Editing a minibinder against 5'-methylthioadenosine phosphorylase

The target is 5'-methylthioadenosine phosphorylase from Alphaproteobacteria.

Target sequence: MKRLIFALAATLTTGTAAADGFVMGAGRWTCEQVLTIAAQAEGSEFEQLAGWLMGFWSHATFQRETRFIDIVEDVGGRGIFDATMGECQRAPGDTQLYIVSRSMIENTK

Starting binder: QVIEDPDEAIDEVVEEFEEIVKHSNEAALYLLSQFLKQVRKQLSKKKNKKAKKKLKKRLKKIMKKHPNGHIPFSLIVALLSAFLDPNN

A model of the two together, with the target as the first chain:
């Protein structure tokens, strides 16, 4: 009885259901806002945008396979920034930055 | 091995690039990255500045000609810039 209850509780605590993430900072900004900030290319919001992107993609390299890491190293932080601006230009202006970034990461293979 | 005619070399690279784009559904960006590394290796830095510019332009056209959801256009442009920078 006690042994089975503890084993059941342990398996229940390891169960996973995928949940939506929680996005903070520049990732919540819209592509319209992001493109405006990028065009200024200076200031606090520009630094926050660049830092958010580099941080988000850095975390992804811990989650993905070696081929992903190789591509990210080849493209570089500046390349990822520029590519993200390009994708934001193609997206609806009210699309949030994290949606664009997640899509780019998923298709980096 | 060594291609003496720059235009013929460019045509060969464009043809191989297009085949990769048309046939790759998964890991397409990685395959293109590996291919572009080989192309950079074959190009001399100074002698091939004009060839790198011409090649980058033509490969961007191939990507526009074959749009798909598996290859983000802007990431390809970033790879082309990384490997075919005429100043490298």
């Amino acid at each position: 009885m006690k042994r089975l209850i503890f084993a059941l509780a342990a398996t229940l605590t390891t169960g996973t259901a995928a949940a939506d993430g929680f996005v903070m900072g520049a990732g919540r900004w819209t592509c319209e806002q992001v493109l405006t900030i990028a065009a200024q290319a200076e200031g606090s919001e520009f630094e926050q945008l660049a830092g958010w992107l580099m941080g988000f993609w850095s975390h992804a390299t811990f989650q993905r396979e070696t081929r992903f890491i190789d591509i990210v190293e080849d493209v570089g932080g500046r390349g990822i920034f520029d590519a993200t601006m390009g994708e934001c230009q193609r997206a609806p202006g009210d699309t949030q930055l994290y949606i664009v970034s997640r899509s780019m990461i998923e298709n980096t293979k | 091995q060594v291609i003496e005619d720059p235009d013929e070399a460019i045509d060969e690279v464009v043809e191989e690039f297009e085949e990769i784009v048309k046939h790759s559904n998964e890991a397409a960006l990685y395959l293109l990255s590996q291919f572009l590394k080989q192309v950079r290796k074959q190009l001399s830095k100074k002698k091939n500045k004009k060839a790198k510019k011409k090649l980058k332009k033509r490969l961007k056209k191939i990507m526009k000609k074959h749009p798909n959801g598996h290859i983000p256009f802007s990431l390809i442009v970033a790879l082309l810039s990384a490997f075919l920078d005429p100043n490298n």

All structures and binding effects here are computed rather than measured.

The first candidate is S33A. Binder Ser33, on helix 2, hydrogen bonds to target Asp74. The predicted binding call for S33A is a loss. The variant cannot be placed reliably on the target, so its contacts are unknown. Alanine lacks the serine hydroxyl, which makes the missing hydrogen bond the likely cause.

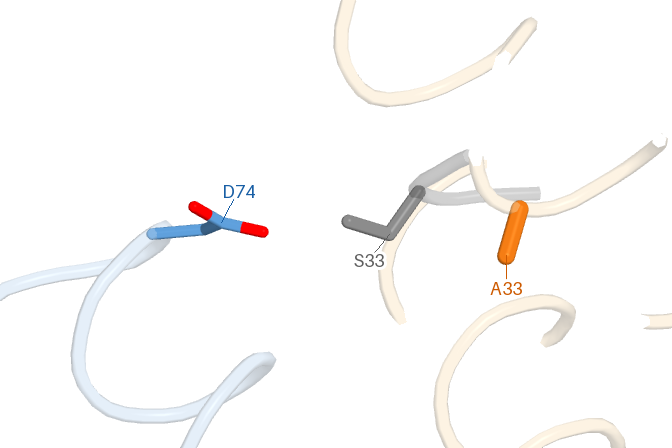
S33A on the earlier pose beside target Asp74, with the old side chain gray, the new one orange and the target blue. Dashes in these pictures mark polar contacts in a single prediction; the text goes by what most predictions agree on, which may be fewer bonds.

Next is L75F+L79W, both on helix 4. Binder Leu75 rests against target Ala83 and Met104, and binder Leu79 against target Val75. Our calculations indicate that the pair disfavors complex formation. No dependable binding mode emerges. The aromatic rings may be too bulky for spaces that fit leucine, though their separate effects are unknown.

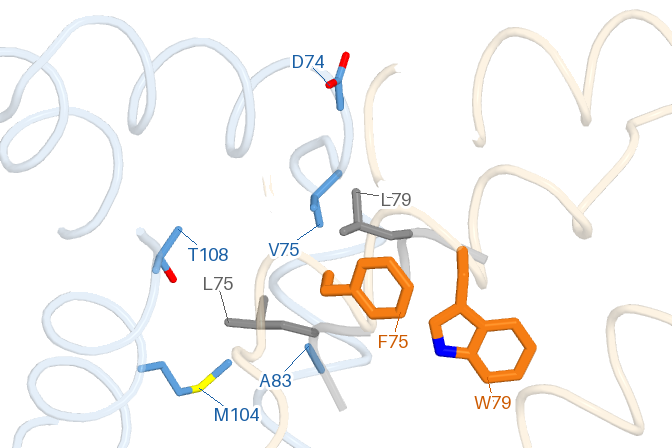
L75F+L79W on the earlier pose, with target Val75, Ala83 and Met104.

A27G removes the methyl group of binder Ala27, on helix 2, which only grazes target Arg67 and Lys109. The variant is predicted to perform worse than the running best, still the starting design. Its position on the target is uncertain, and such faint contacts explain little. Glycine may loosen the helix by making the backbone more flexible.

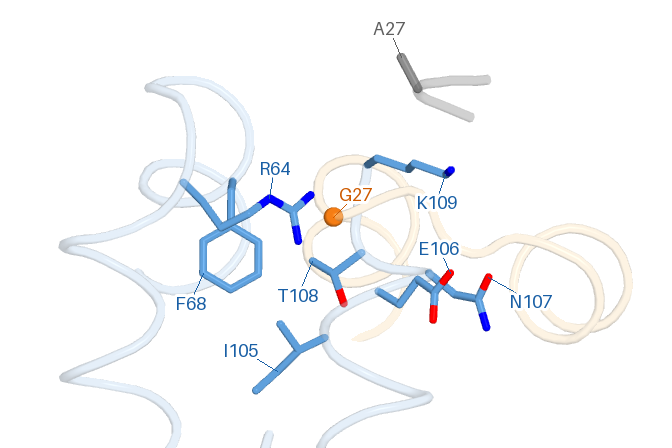
A27G on the earlier pose, near target Arg64, Phe68 and Lys109.

P72I changes binder Pro72, which lies against target Asn107 from early in helix 4. What P72I does to predicted binding is strengthen it greatly, and the edit is carried forward. Ile72 itself only brushes target Asn107 and Thr108, but the binder shifts. Binder Asn25 now hydrogen bonds to the backbone of target Asn107 and meets target Thr108, while binder Glu26 gains a salt bridge with target Arg64. In exchange, binder Leu29 loses its contact with target Thr108 and its backbone hydrogen bond with target Lys109, and binder Ser74 loses its backbone hydrogen bond to target Glu87. The benefit probably comes more from this reseating than from the isoleucine's own contacts.

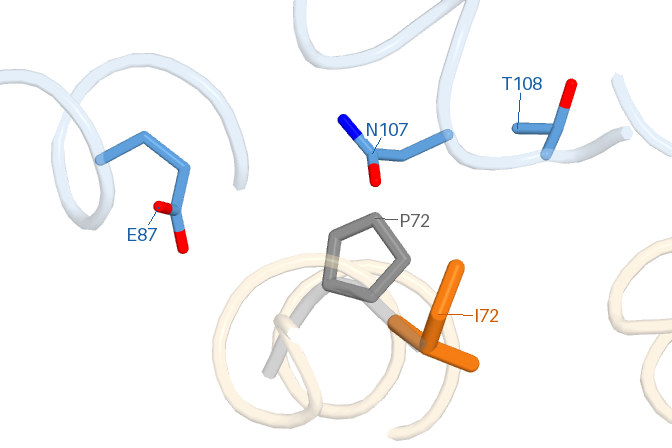
P72I with target Glu87, Asn107 and Thr108.

S74Q lengthens binder Ser74, on helix 4, which touches target Ala83 and still hydrogen bonds to target Glu87 through its side chain. The computed binding call is a large loss. Gln74 lies across target Ala83, Gly86 and Glu87 without that hydrogen bond. Elsewhere, binder Leu29 and Leu75 gain contact with target Thr108 and Trp57 respectively, but binder Glu26 comes close to the like charge of target Glu65. The added packing apparently cannot offset the lost bond and the repulsion.

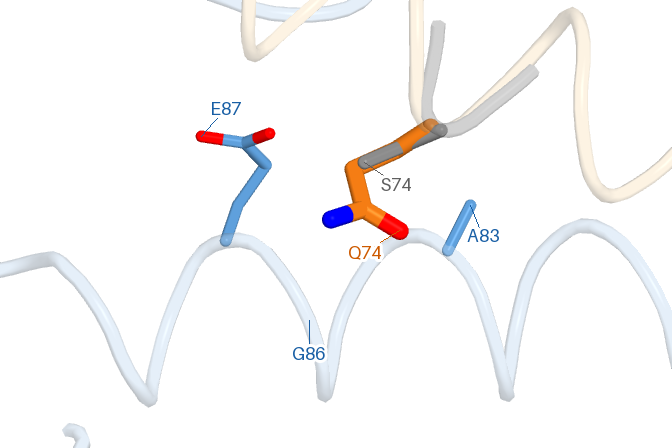
S74Q with target Ala83, Gly86 and Glu87.

E26W+A82G edits helices 2 and 4. Binder Glu26 forms salt bridges with target Arg64 and Arg67, leans on target Phe68 and shares a backbone hydrogen bond with target Thr108. Binder Ala82 just reaches target Asp74 and Val75. Our calculations indicate that these edits strongly disfavor complex formation. They yield no trustworthy arrangement of the chains. Tryptophan cannot balance the arginines' charge and glycine may destabilize helix 4, so either could be responsible.

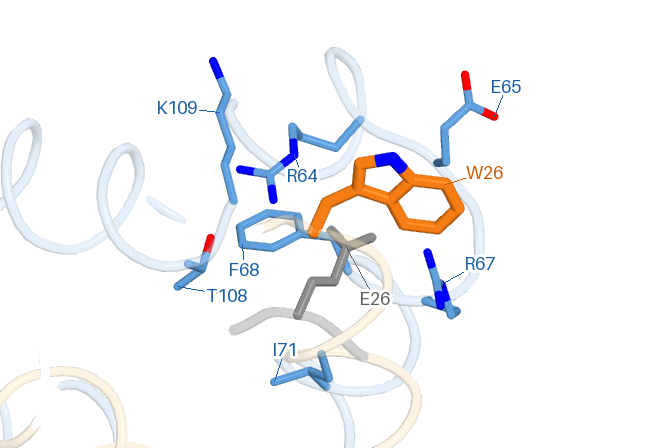
E26W on the earlier pose, with target Arg64, Arg67, Phe68 and Thr108.

Y30E replaces binder Tyr30, on helix 2, which lies over target Arg67, Asp70 and Ile71. The variant is predicted to perform far worse than the running best. Its contacts cannot be read with confidence. Glutamate gives up the broad aromatic surface and may bring a negative charge too near target Asp70.

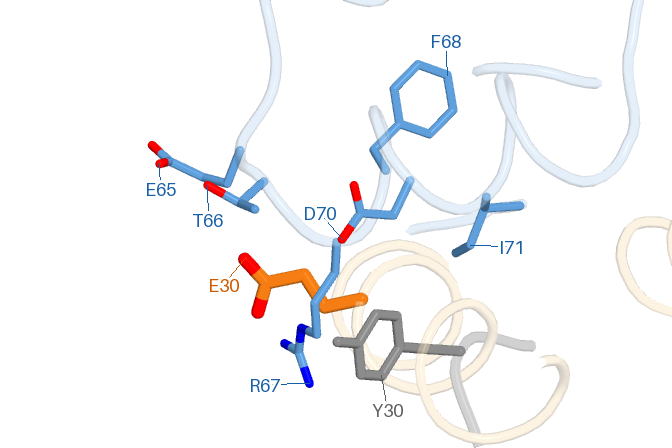
Y30E on the earlier pose, with target Arg67, Asp70 and Ile71.

L79V shortens binder Leu79, which in the running best sits against target Asp74 and Val75. What L79V does to modelled binding is weaken it sharply. The variant finds no well-defined placement. Valine is still hydrophobic, but it has less reach and suits a helix less well, suggesting that shape matters here as well as hydrophobicity.

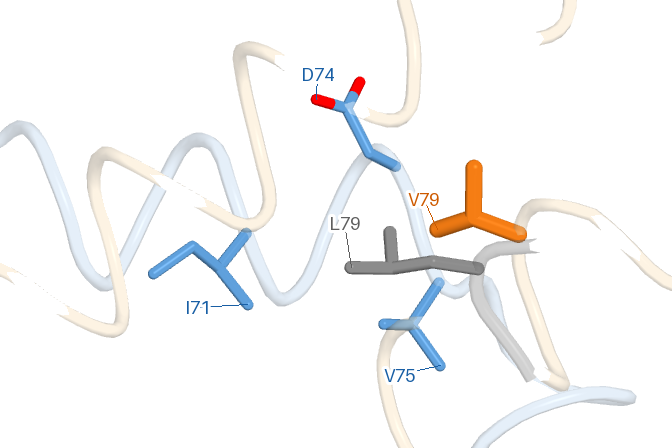
L79V on the earlier pose, with target Ile71, Asp74 and Val75.

Y30F+L79N takes the hydroxyl off binder Tyr30, over target Arg67, Asp70 and Ile71, and puts an amide in place of binder Leu79, beside target Asp74 and Val75. The predicted binding call is a large loss. There is no reliable complex to inspect. Polar asparagine is plausibly a poor partner for target Val75, but the tyrosine hydroxyl could matter too.

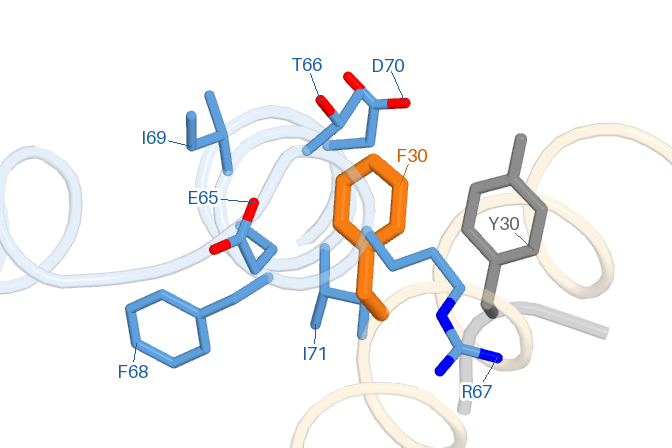
Y30F on the earlier pose, with target Arg67, Asp70 and Ile71.

N68Y+I71S follows. Binder Asn68, in a loop, touches and hydrogen bonds to target Asn107, and binder Ile71, on helix 4, nestles against target Glu87, Met104 and Asn107. Our calculations indicate that the combination strongly disfavors complex formation. Tyr68 makes no lasting target contact, while Ser71 still touches target Glu87 and Met104 and now hydrogen bonds to target Asn107. Binder Ile72 gains contact with target Thr108, and binder Glu26 stops packing against target Phe68. The new hydrogen bond may not make up for losing both the loop's hold and the hydrophobic bulk beside the methionine.

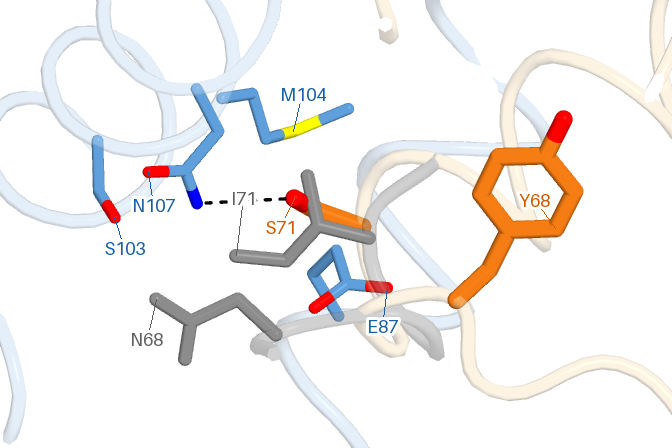
N68Y+I71S with target Glu87, Ser103, Met104 and Asn107.

S33A+S74Q combines earlier edits at binder Ser33 and Ser74, which hydrogen bond to target Asp74 and Glu87 respectively. The variant is predicted to perform far worse than the running best. How it would dock is unclear. Each edit is unfavorable alone, and together they presumably cost the hydrogen bonds to both acidic residues.

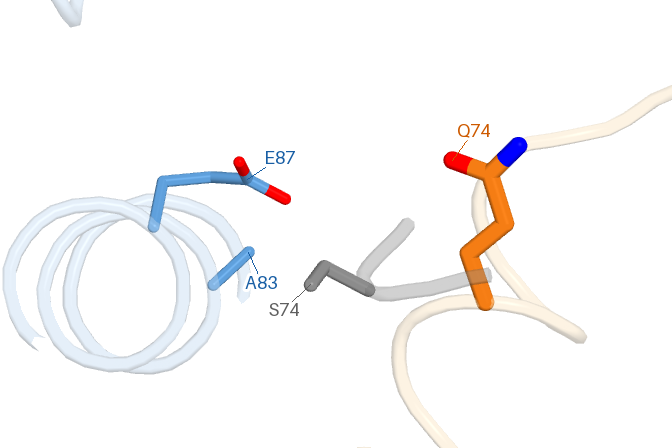
S74Q with target Ala83 and Glu87.

S33R+L75E introduces charges at binder Ser33, the partner of target Asp74, and binder Leu75, now in light contact with target Trp57, Val75, Ala83, Met104 and Thr108. What the pair does to predicted binding is weaken it greatly. The interface is left unresolved. Arginine could in principle pair with the aspartate but may be too long, while glutamate would face a largely nonpolar patch with little to offset its charge.

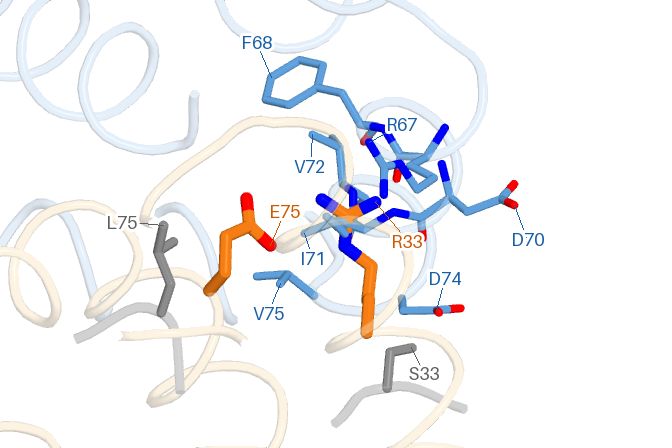
S33R+L75E on the earlier pose, with target Asp70, Ile71, Asp74 and Val75.

S24D+F83L changes binder Ser24, a loop residue with no persistent target contact, and binder Phe83, on helix 4, which rests on target Asp74. The computed binding call is a gain, and both edits join P72I in the running best. Asp24 likewise makes no lasting contact, Leu83 still meets target Asp74, and binder Ala82 now settles against target Val75. The smaller leucine may let helix 4 sit closer, but an indirect effect of Asp24 cannot be excluded.

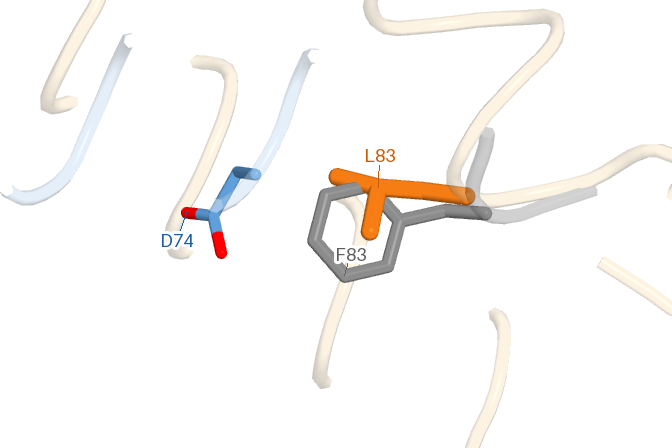
F83L with target Asp74.

L83G removes the side chain of binder Leu83, which touches target Asp74. Our calculations indicate that L83G disfavors complex formation. Gly83 has no sustained contact with the target, although binder Ser74 gains a hydrogen bond to target Arg90. A side chain here seems useful for packing, for steadying the helix, or both.

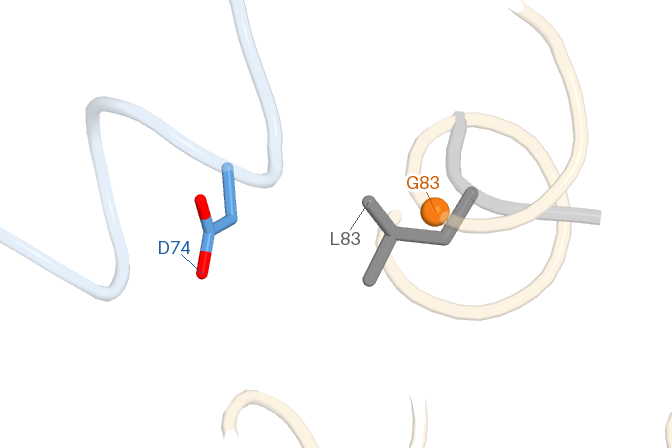
L83G with target Asp74.

E26D+Y30K edits helix 2. Binder Glu26 now forms a salt bridge with target Arg64, lies along target Arg67 and Phe68, and hydrogen bonds to the target backbone at Phe68 and Thr108. Binder Tyr30 covers target Arg67, Asp70 and Ile71. The variant is predicted to perform far worse than the running best. Asp26 forms salt bridges with both arginines, but loses target Phe68 and sits near the negative target Glu65. Lys30 pairs with target Asp70 but leaves target Arg67 and Ile71, and binder Asn68 loses its hydrogen bond to target Asn107. Extra salt bridges seem a poor trade for the lost packing and hydrogen bonds.

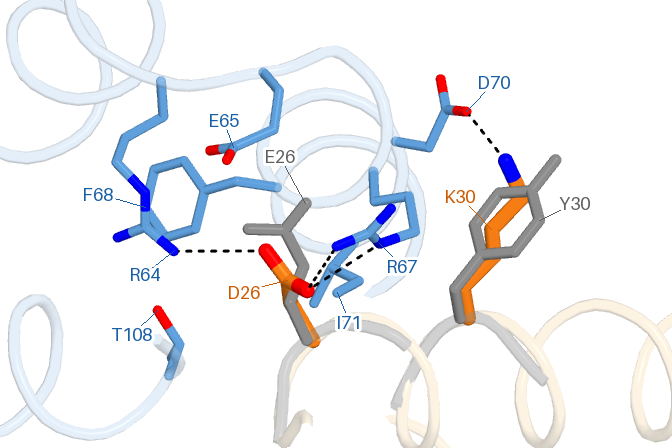
E26D+Y30K with target Arg64, Glu65, Arg67, Phe68, Asp70 and Ile71.

A27W+L83H places rings at binder Ala27, which skims target Arg67, and binder Leu83, against target Asp74. What these edits do to modelled binding is weaken it markedly. No convincing docked structure results. Tryptophan may crowd helix 2 against the target, or the more polar histidine may pack less well than leucine.

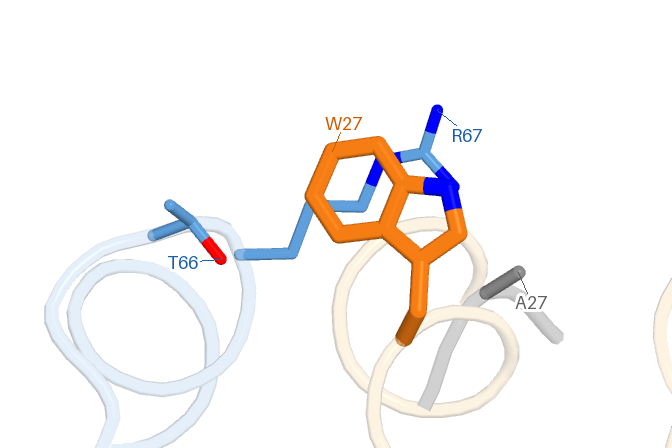
A27W on the earlier pose, with target Thr66 and Arg67.

S74A+A78Q alters neighboring turns of helix 4. Binder Ser74 touches target Ala83 and hydrogen bonds to target Glu87, and binder Ala78 sits against target Gly79. The predicted binding call is a large loss. The binder's placement is uncertain. Alanine cannot make the serine's hydrogen bond, and glutamine may not fit where the helix passes so close to the target glycine.

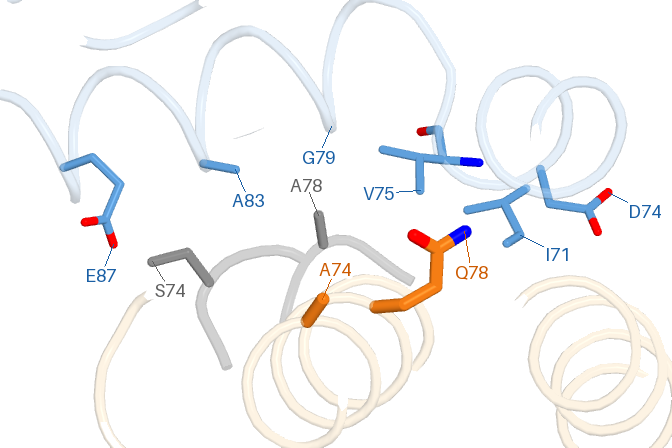
S74A+A78Q on the earlier pose, with target Gly79, Ala83 and Glu87.

The best design overall is S24D+P72I+F83L. It is predicted to bind far better than the start, and its interface is modelled with confidence.

Final binder: QVIEDPDEAIDEVVEEFEEIVKHDNEAALYLLSQFLKQVRKQLSKKKNKKAKKKLKKRLKKIMKKHPNGHIIFSLIVALLSALLDPNN

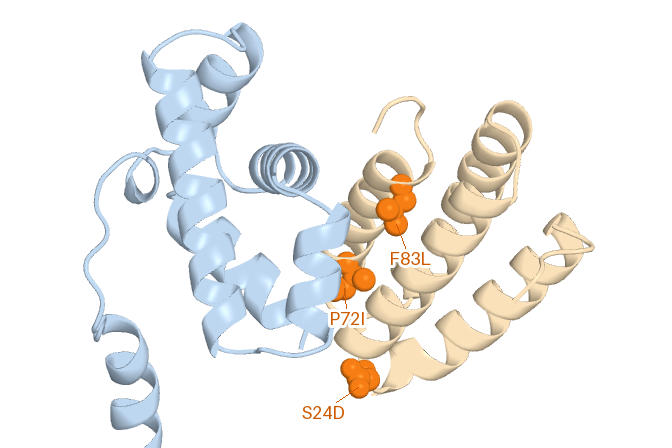
The final complex, with the target pale blue, the binder pale orange and the side chains changed by S24D+P72I+F83L as orange spheres.

The predictions favor a binder that holds this target through helices 2 and 4. On helix 2, they favor glutamate at 26 for target Arg64 and Phe68, leucine at 29 and tyrosine at 30 against target Ile71, and a small hydrogen-bonding serine at 33 for target Asp74, which also pairs with binder Lys37. The amides of binder Asn25 and Asn68 supply hydrogen bonds around target Asn107.

On helix 4, the predictions favor isoleucine over proline at 72, serine at 74 for target Glu87, and leucines at 79 and 83 along target Asp74 and Val75. Paired edits suggest, less firmly, keeping hydrophobic side chains at 71 and 75 near target Met104 and a small alanine at 78 opposite target Gly79. The predictions argue against glycine in these helices, added bulk at close contacts, negative charge near target Glu65 or Asp70, and trading fitted packing for extra salt bridges.